Our target is a bacterial protein containing a type 11 methyltransferase domain.

Here is its sequence: MKLNVGCGRNILEGWINLDSQALPGVNIIADLNTCASTPLPLEDDSVDEFLLSHVMEHIPNVLPMMQELYRVARPGARMVVRVPHGASDDAFEDPTHVRQMFHGSFGYFSQPYYWRADYGYRGDWITDRIELTVADRLRALPQDQIWQQIQSQRNSVVEMVAHMRAAKPARMPLRELQNAPQIVLV

And here is the starting minibinder: GVKYRNIFYIQEVKLLKNSDDDDKKLVKVKIRDSDDETHTKELSVKEAKQYFEDKGLDPSIIDRKLEAQQ

Computed backbone of the complex, before any changes:
């Protein structure tokens, strides 16, 4: 099963399309902001693949949502998340955006990042790689200078695509179990 | 902070010869590895996807780069 989460009008054939609005082609009507109290109408370990395309920046209750997606994910299920980079103009311009995501943010959907504190999150998504679409002005620079710009200058990365997988059973919340995702500049 | 392993830069995927067949569709692929060394290859789309898989890169990047050129 492939789940297109928060699909809006972007319907994918061969996928289960989920959105809070009853738009044409939506298969599941569900509110991603109520996942802490209202489970998605999907069985445990039933989903192989997830797409979250321009969704996560709109979700105030992001950890409960990611935990619920983890419940329905099969062990090793893959997730693709597409969001604006948090230092871009696009991340800030849209008034419906409730958070800015950075390339480091995806690690906080994994258990090993909670080695210092417990915020009640029980999901575990491993980030394998993060694609960063670099601004055209940077494309000719040496790689280390591109990376330095990404770390220090606004509008260096337009968009991010994170590739994650469900770690089931969940790992212990130990700092040494953190993985280092690959960065792919595109 | 967050640690990252290797940085790869997929600098260019350019359509050289169009075809409906991934074995015959040719692309120029230019990548820079973690040492900032450039590797340029002319490959079929099928070969380029295998090359990306062998490097641990997402082969669907090739499709996305080509789609942006249409």
């Amino acid at each position: 099963m492939k789940l297109n989460v928060g699909c809006g009008r972007n319907i994918l054939e061969g996928w289960i399309n989920l959105d809070s609005q009853a738009l044409p082609g939506v298969n599941i009507i569900a509110d991603l902001n109520t996942c802490a109290s209202t489970p998605l109408p999907l069985e445990d370990d039933s989903v192989d693949e997830f797409l979250l395309s321009h969704v996560m920046e709109h979700i105030p209750n992001v950890l409960p949502m990611m935990q619920e997606l983890y419940r329905v994910a099969r062990p090793g299920a893959r997730m693709v998340v597409r969001v604006p980079h948090g230092a871009s103009d696009d991340a800030f311009e849209d008034p419906t955006h409730v958070r800015q995501m950075f390339h480091g943010s995806f690690g906080y959907f994994s258990q090993p990042y909670y080695w210092r504190a417990d915020y009640g999150y029980r999901g575990d998504w491993i980030t394998d790689r993060i694609e960063l679409t670099v601004a055209d002005r940077l494309r000719a620079l040496p790689q280390d200078q591109i990376w330095q710009q990404i770390q220090s200058q606004r509008n260096s990365v337009v968009e991010m695509v994170a590739h994650m997988r469900a770690a089931k059973p969940a790992r212990m919340p130990l700092r040494e179990l953190q993985n280092a995702p690959q960065i792919v500049l595109v | 902070g967050v640690k990252y392993r290797n940085i790869f830069y997929i600098q260019e995927v350019k359509l050289l010869k169009n075809s409906d067949d991934d074995d015959k569709k040719l692309v120029k692929v230019k990548i820079r590895d973690s040492d900032d060394e450039t590797h340029t290859k002319e490959l079929s789309v099928k070969e380029a996807k295998q090359y990306f898989e062998d490097k641990g890169l997402d082969p669907s990047i090739i499709d996305r780069k080509l789609e942006a050129q249409q």

The site centres on the target's last strand, Gln182 to Val186, which pairs with the binder's backbone. Around it lie a helical and loop region from Arg139 to Trp147 and a charged patch at Arg129 and Glu131. The binder has 70 residues, so every higher number belongs to the target. However plausible they look, all the structures and binding effects we discuss are computed, not measured.

## Trial 1: Ile10→Arg and Asp58→Ser

We begin with binder Ile10, on the first strand against target Val184 and Val186, and Asp58, a loop residue salt-bridged to Arg129. Together, Ile10→Arg and Asp58→Ser are predicted to be unfavorable for binding. No reliable structure emerges. A charge beside two valines may be costly, but we cannot separate the mutations.

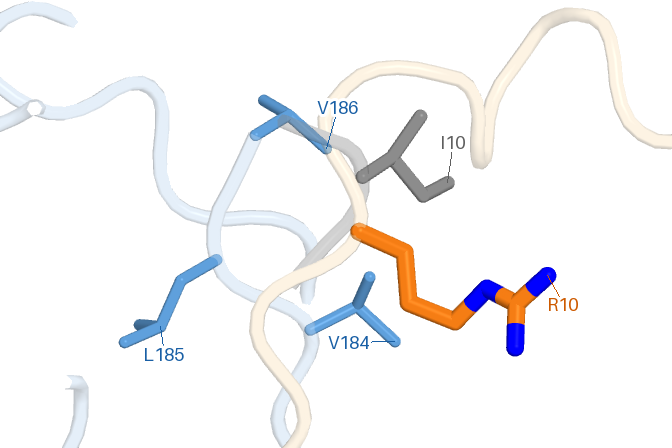
Ile10→Arg, with the old side chain gray, the new one orange, and target Val184, Leu185 and Val186 blue. Throughout, dashed lines are the polar contacts of just the one model drawn; only those that persist from model to model count as bonds in the text.

## Trial 2: Tyr9→Leu

Next door, binder Tyr9 touches target Arg139, Ile146 and Leu185 and hydrogen-bonds to the Arg139 backbone. For Tyr9→Leu, the prediction is essentially unchanged binding, so the baseline stays. Leucine keeps only the Leu185 contact, suggesting that the ring and hydroxyl add little.

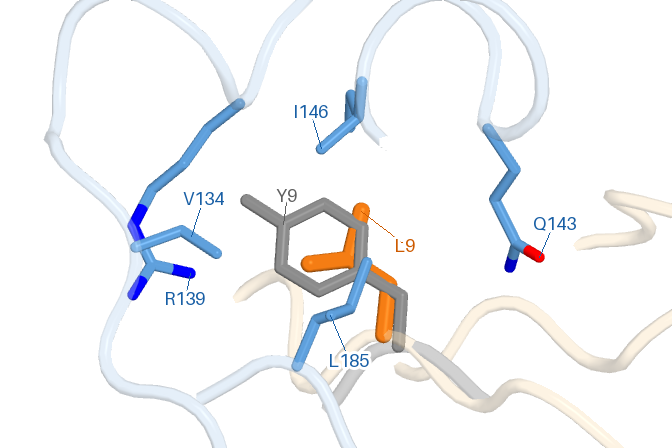
Tyr9→Leu among target Arg139, Ile146 and Leu185.

## Trial 3: Tyr9→Arg and Ile10→Lys

Now Tyr9→Arg and Ile10→Lys replace both binder residues lying along target Val184 to Val186. Set against the baseline, this variant is expected to bind more weakly. Its placement is uncertain, though two positive charges would plausibly suit neither that nonpolar surface nor nearby Arg139.

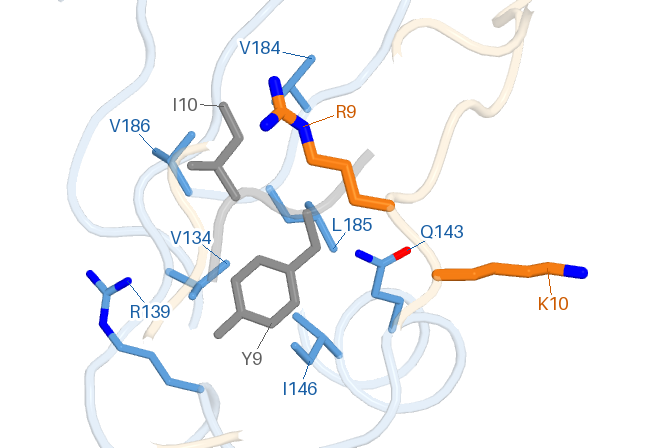
Tyr9→Arg and Ile10→Lys beside target Arg139 and Val184 to Val186.

## Trial 4: Arg32→Tyr

On the binder's second strand, Arg32 hydrogen-bonds to the backbone of target Leu141, while its own backbone bonds to Gln143. The computed outcome for Arg32→Tyr is a wash, and we keep arginine. Tyrosine rests against Gln143, perhaps offsetting the lost bonds and binder Tyr9's lost hold on Arg139.

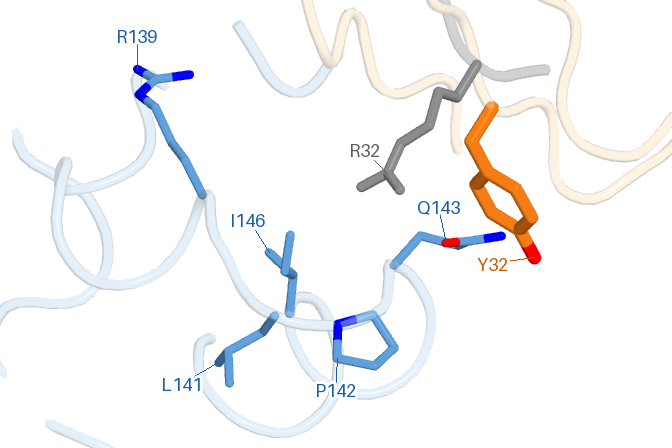
Arg32→Tyr near target Arg139, Leu141 and Gln143.

## Trial 5: Arg32→Lys and Ile61→Ala

Arg32→Lys changes that same partner of Leu141, while Ile61→Ala shortens a residue of the binder's second helix that touches target Glu131 and Val186. Predicted affinity falls relative to the baseline. Without a dependable structure, lost hydrogen bonding and lost packing both remain possible causes.

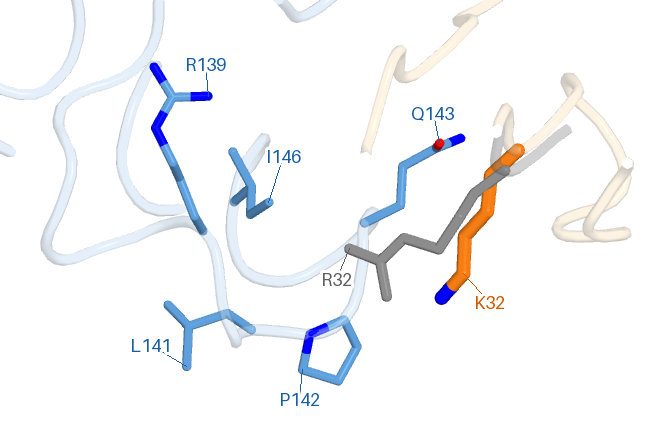
Arg32→Lys alongside target Leu141, Pro142 and Gln143.

## Trial 6: Asp58→Tyr

Binder Asp58 has mixed surroundings: it pairs with target Arg129 but sits near the negative Glu131. Asp58→Tyr is modelled as neutral for binding and is not carried forward. Tyrosine lies against Arg129 and His163, and the backbone of binder Gly56 gains a bond to Arg129. These contacts, with less repulsion, may compensate for the salt bridge.

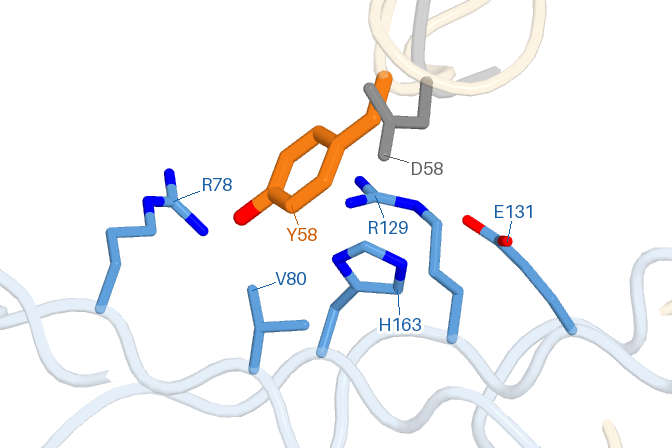
Asp58→Tyr facing target Arg129, Glu131 and His163.

## Trial 7: Asn6→Ile

In the binder's opening loop, Asn6 makes just a backbone hydrogen bond to target Ile183. For Asn6→Ile, predicted binding is greatly improved, and this becomes our baseline.

Ile6 nestles against Gln143, Trp147, Ile183 and Leu185, the group that binder Ile7 touches in the starting design. Its neighbours adjust: Arg5 takes up the backbone bond to Ile183, Ile7 reaches Gln182, and hydrogen bonds to target Gly104 and Ala180 disappear. The likely explanation is that a branched hydrocarbon suits this largely nonpolar patch and lets the loop settle into a different alignment.

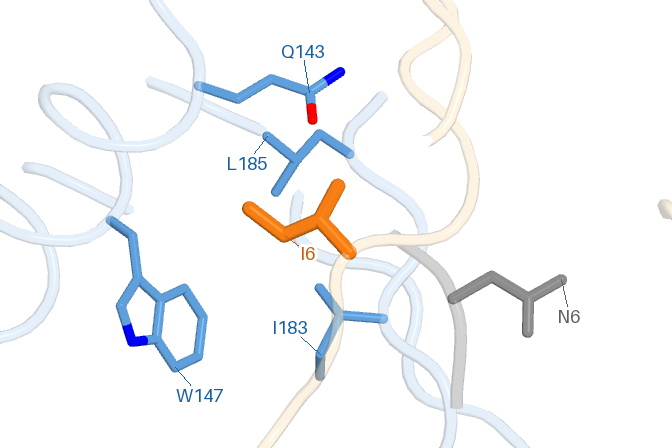
Asn6→Ile, with the old binder overlaid on the new pose, among target Gln143, Trp147, Ile183 and Leu185.

## Trial 8: Asp36→Ile and Arg64→Tyr

Asp36, on the binder's third strand, hydrogen-bonds to both the backbone and side chain of target Gln143. Arg64, on its second helix, forms a salt bridge with Glu131 near Arg82. So how do Asp36→Ile and Arg64→Tyr compare with the baseline? The variant is predicted to bind far more weakly. We have no trustworthy structure, but losing either polar attachment could contribute.

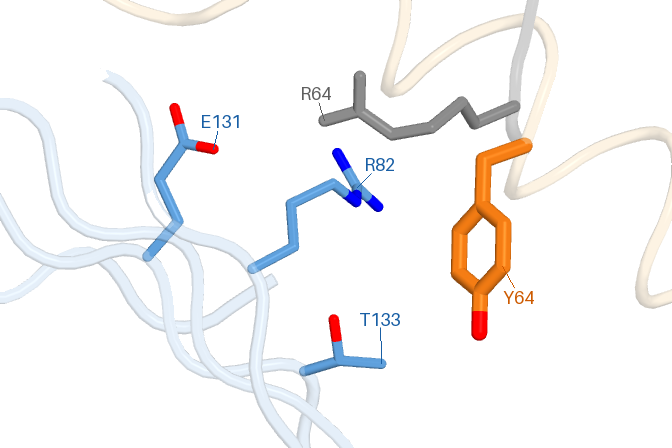
Arg64→Tyr near target Arg82, Glu131 and Thr133.

## Trial 9: Arg32→Lys

Here Arg32→Lys comes alone, in a baseline where arginine bonds to the backbones of target Arg139 and Leu141. The computed binding outcome is a loss. Lysine merely leans on Gln143, and binder Asp36 loses its hydrogen bonds there. Since the charge is preserved, arginine's reach and multiple hydrogen-bond donors are probably what matter.

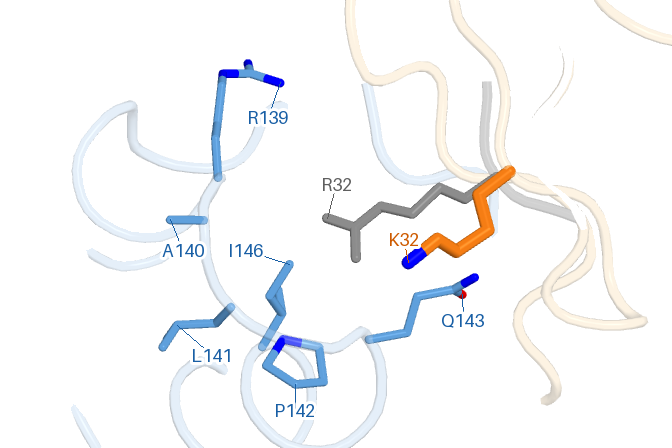
Arg32→Lys beside target Arg139, Leu141 and Gln143.

## Trial 10: Ile10→Val and Asp36→Ser

Ile10→Val trims a binder residue whose backbone pairs with target Leu185, and Asp36→Ser shortens the partner of Gln143. Expected affinity drops sharply from the baseline, with no reliable placement. Both variants that replace Asp36 fare very poorly, which points toward that residue, although each carries a second mutation.

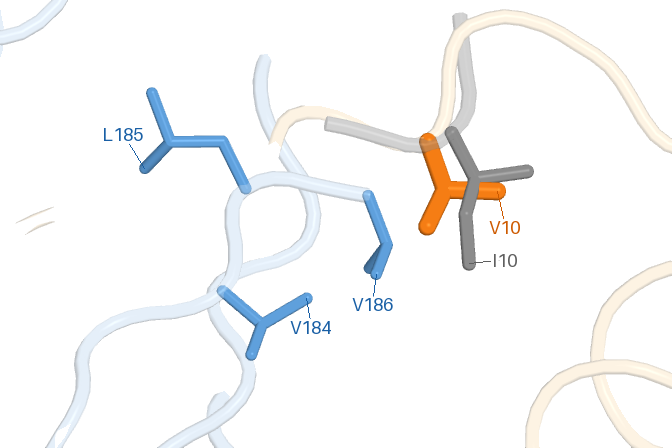
Ile10→Val opposite target Val184, Leu185 and Val186.

## Trial 11: Val2→Leu and Tyr4→Ile

Back in the opening loop, binder Val2 touches target Tyr113 and Ala180, while Tyr4 sits among His103, Trp147, Pro181 and Ile183. Val2→Leu with Tyr4→Ile is predicted to be unfavorable for binding. Leu2 moves to Gly104 and Pro181, and Ile4 retains only Trp147 and Ile183. Isoleucine may be too short to span this pocket, though the shift at position 2 could also matter.

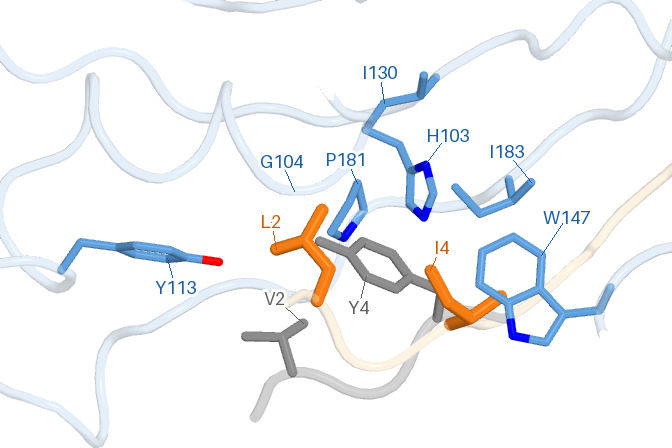
Val2→Leu and Tyr4→Ile amid target His103, Tyr113, Trp147 and Pro181.

## Trial 12: Phe8→Ala

Phe8, on the binder's first strand, holds target Leu185 through a backbone hydrogen bond. With Phe8→Ala, modelled binding is improved, and we adopt it as the baseline. Alanine preserves that bond, and binder Asp58 gains contact with His163. The contacts do not clearly explain the gain; perhaps the strands fit together more easily without the bulky ring.

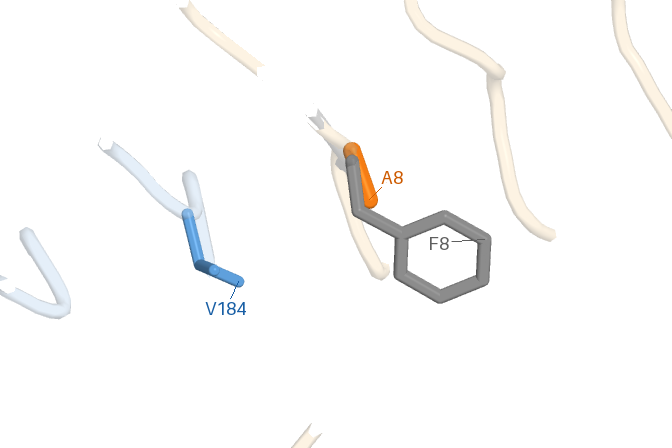
Phe8→Ala next to target Val184.

## Trial 13: Tyr9→Ala and Ser34→Glu

Tyr9→Ala removes a ring touching target Val134, Arg139, Ile146 and Leu185, while Ser34→Glu alters a binder loop residue that only grazes Gln143. Variant and baseline are predicted to bind about equally, so neither mutation stays. Ala9 contacts Gln143 and Leu185, Glu34 remains peripheral, and binder Ile10 picks up Val186. Again, the tyrosine looks dispensable.

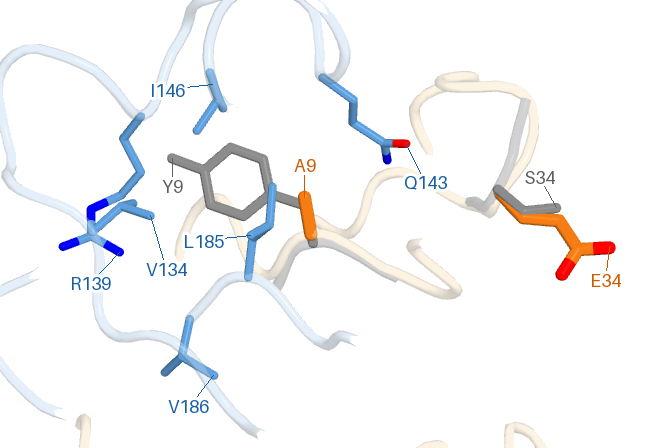
Tyr9→Ala and Ser34→Glu with target Arg139, Gln143 and Leu185.

## Trial 14: Tyr4→Met and Asp58→Asn

Tyr4→Met changes the binder residue in the target's His103 and Trp147 pocket, and Asp58→Asn removes a negative charge near Glu131. Against the baseline, the computed result is a draw, and we keep neither. Methionine, long and flexible, reaches all of tyrosine's partners. Asn58 hydrogen-bonds to Glu131, while binder Tyr9 loses its bond to Arg139, so small gains and losses may cancel.

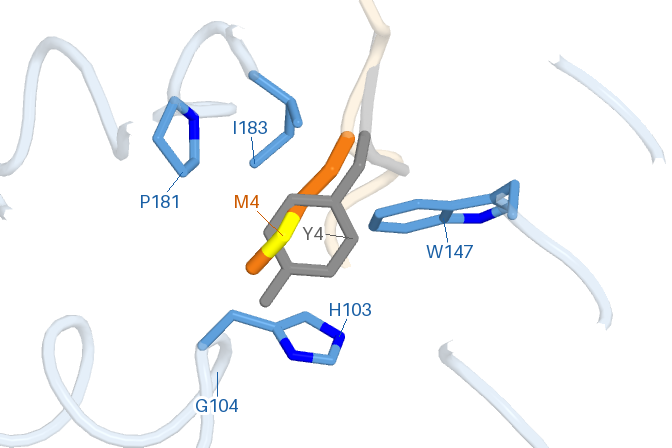
Tyr4→Met among target His103, Trp147, Pro181 and Ile183.

## Trial 15: Arg5→Lys

Binder Arg5, in the opening loop, pairs backbone to backbone with target Ile183. For Arg5→Lys, predicted affinity stays level, and the baseline stands. Lysine makes the same bond, as we might expect when the side chain takes no part in it.

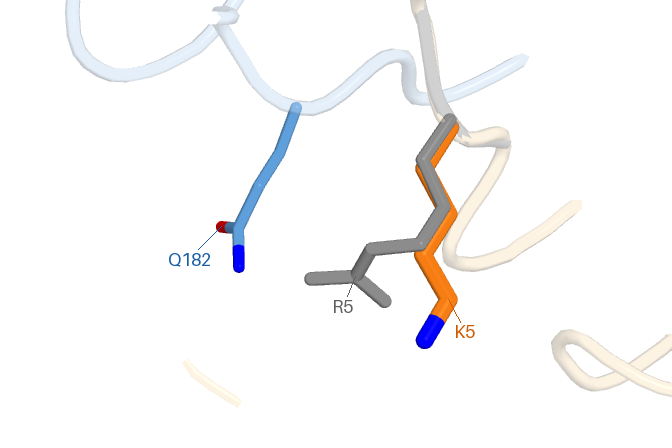
Arg5→Lys beside target Gln182.

## Trial 16: Gln11→Glu and Asp58→Ser

Gln11, on the binder's first strand, bonds to the backbone of target Arg139, while Asp58 touches His163 close to Glu131. Gln11→Glu with Asp58→Ser is predicted to be favorable for binding, and both are kept.

Glu11 lies against Arg139, Ser58 hydrogen-bonds to Arg129, Glu131 and His163, and binder Arg64 gains contact with Val161. A small hydroxyl that both donates and accepts hydrogen bonds plausibly suits this mixed-charge patch, while glutamate may complement Arg139's charge. Neither mutation is isolated, but serine's presence here suggests that Ile10→Arg was the liability in the first trial.

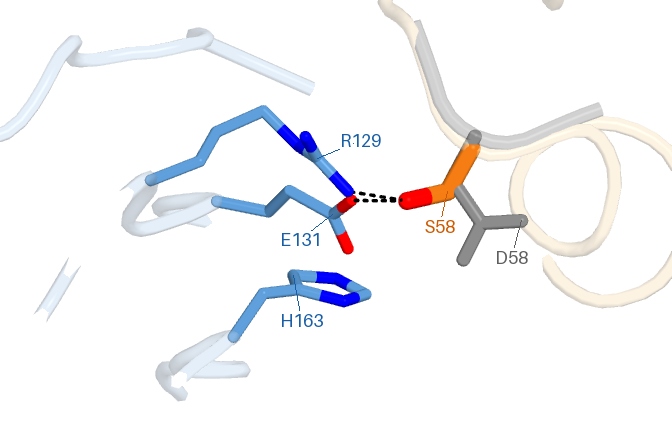
Asp58→Ser facing target Arg129, Glu131 and His163.

## What this target wants

The best design overall carries Asn6→Ile, Phe8→Ala, Gln11→Glu and Asp58→Ser. Its interface is confidently modelled, and its predicted binding is far better than that of the start.

Here is its sequence: GVKYRIIAYIEEVKLLKNSDDDDKKLVKVKIRDSDDETHTKELSVKEAKQYFEDKGLSPSIIDRKLEAQQ

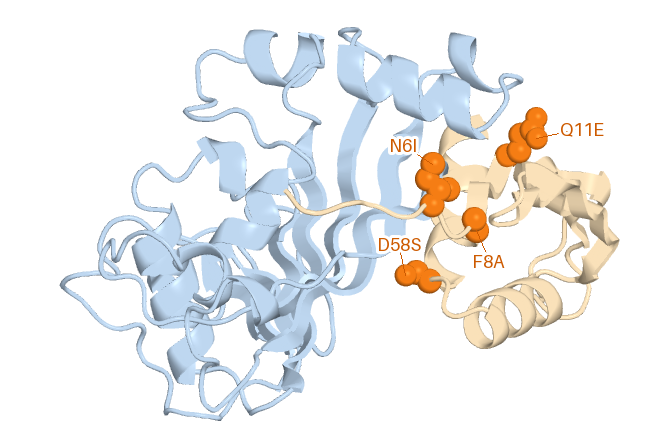
The whole final complex, with the target pale blue, the binder pale orange and side chains that differ from the start as orange spheres.

The predictions favor a binder whose residues 5 to 10 run along the target's last strand, bonding to the backbones of Ile183 and Leu185. The clearest preference is for isoleucine at position 6, against Trp147 and its nonpolar neighbours. Position 8 does better with alanine than phenylalanine, and position 4 appears to need the reach of tyrosine or methionine. Position 9 tolerates smaller nonpolar residues, and position 5 accepts lysine.

Around that core, the predictions favor arginine at 32 for the target backbone at Arg139 and Leu141, although tyrosine is tolerated in the starting design. On the less direct evidence of paired mutations, they also favor aspartate at 36 for Gln143, glutamate at 11 beside Arg139, serine at 58 in the charged patch, and keeping Ile61 and Arg64 against Glu131.

What they discourage is lysine at 32 and, more tentatively, positive charge at 9 and 10, where the binder meets the hydrophobic end of the target's last strand.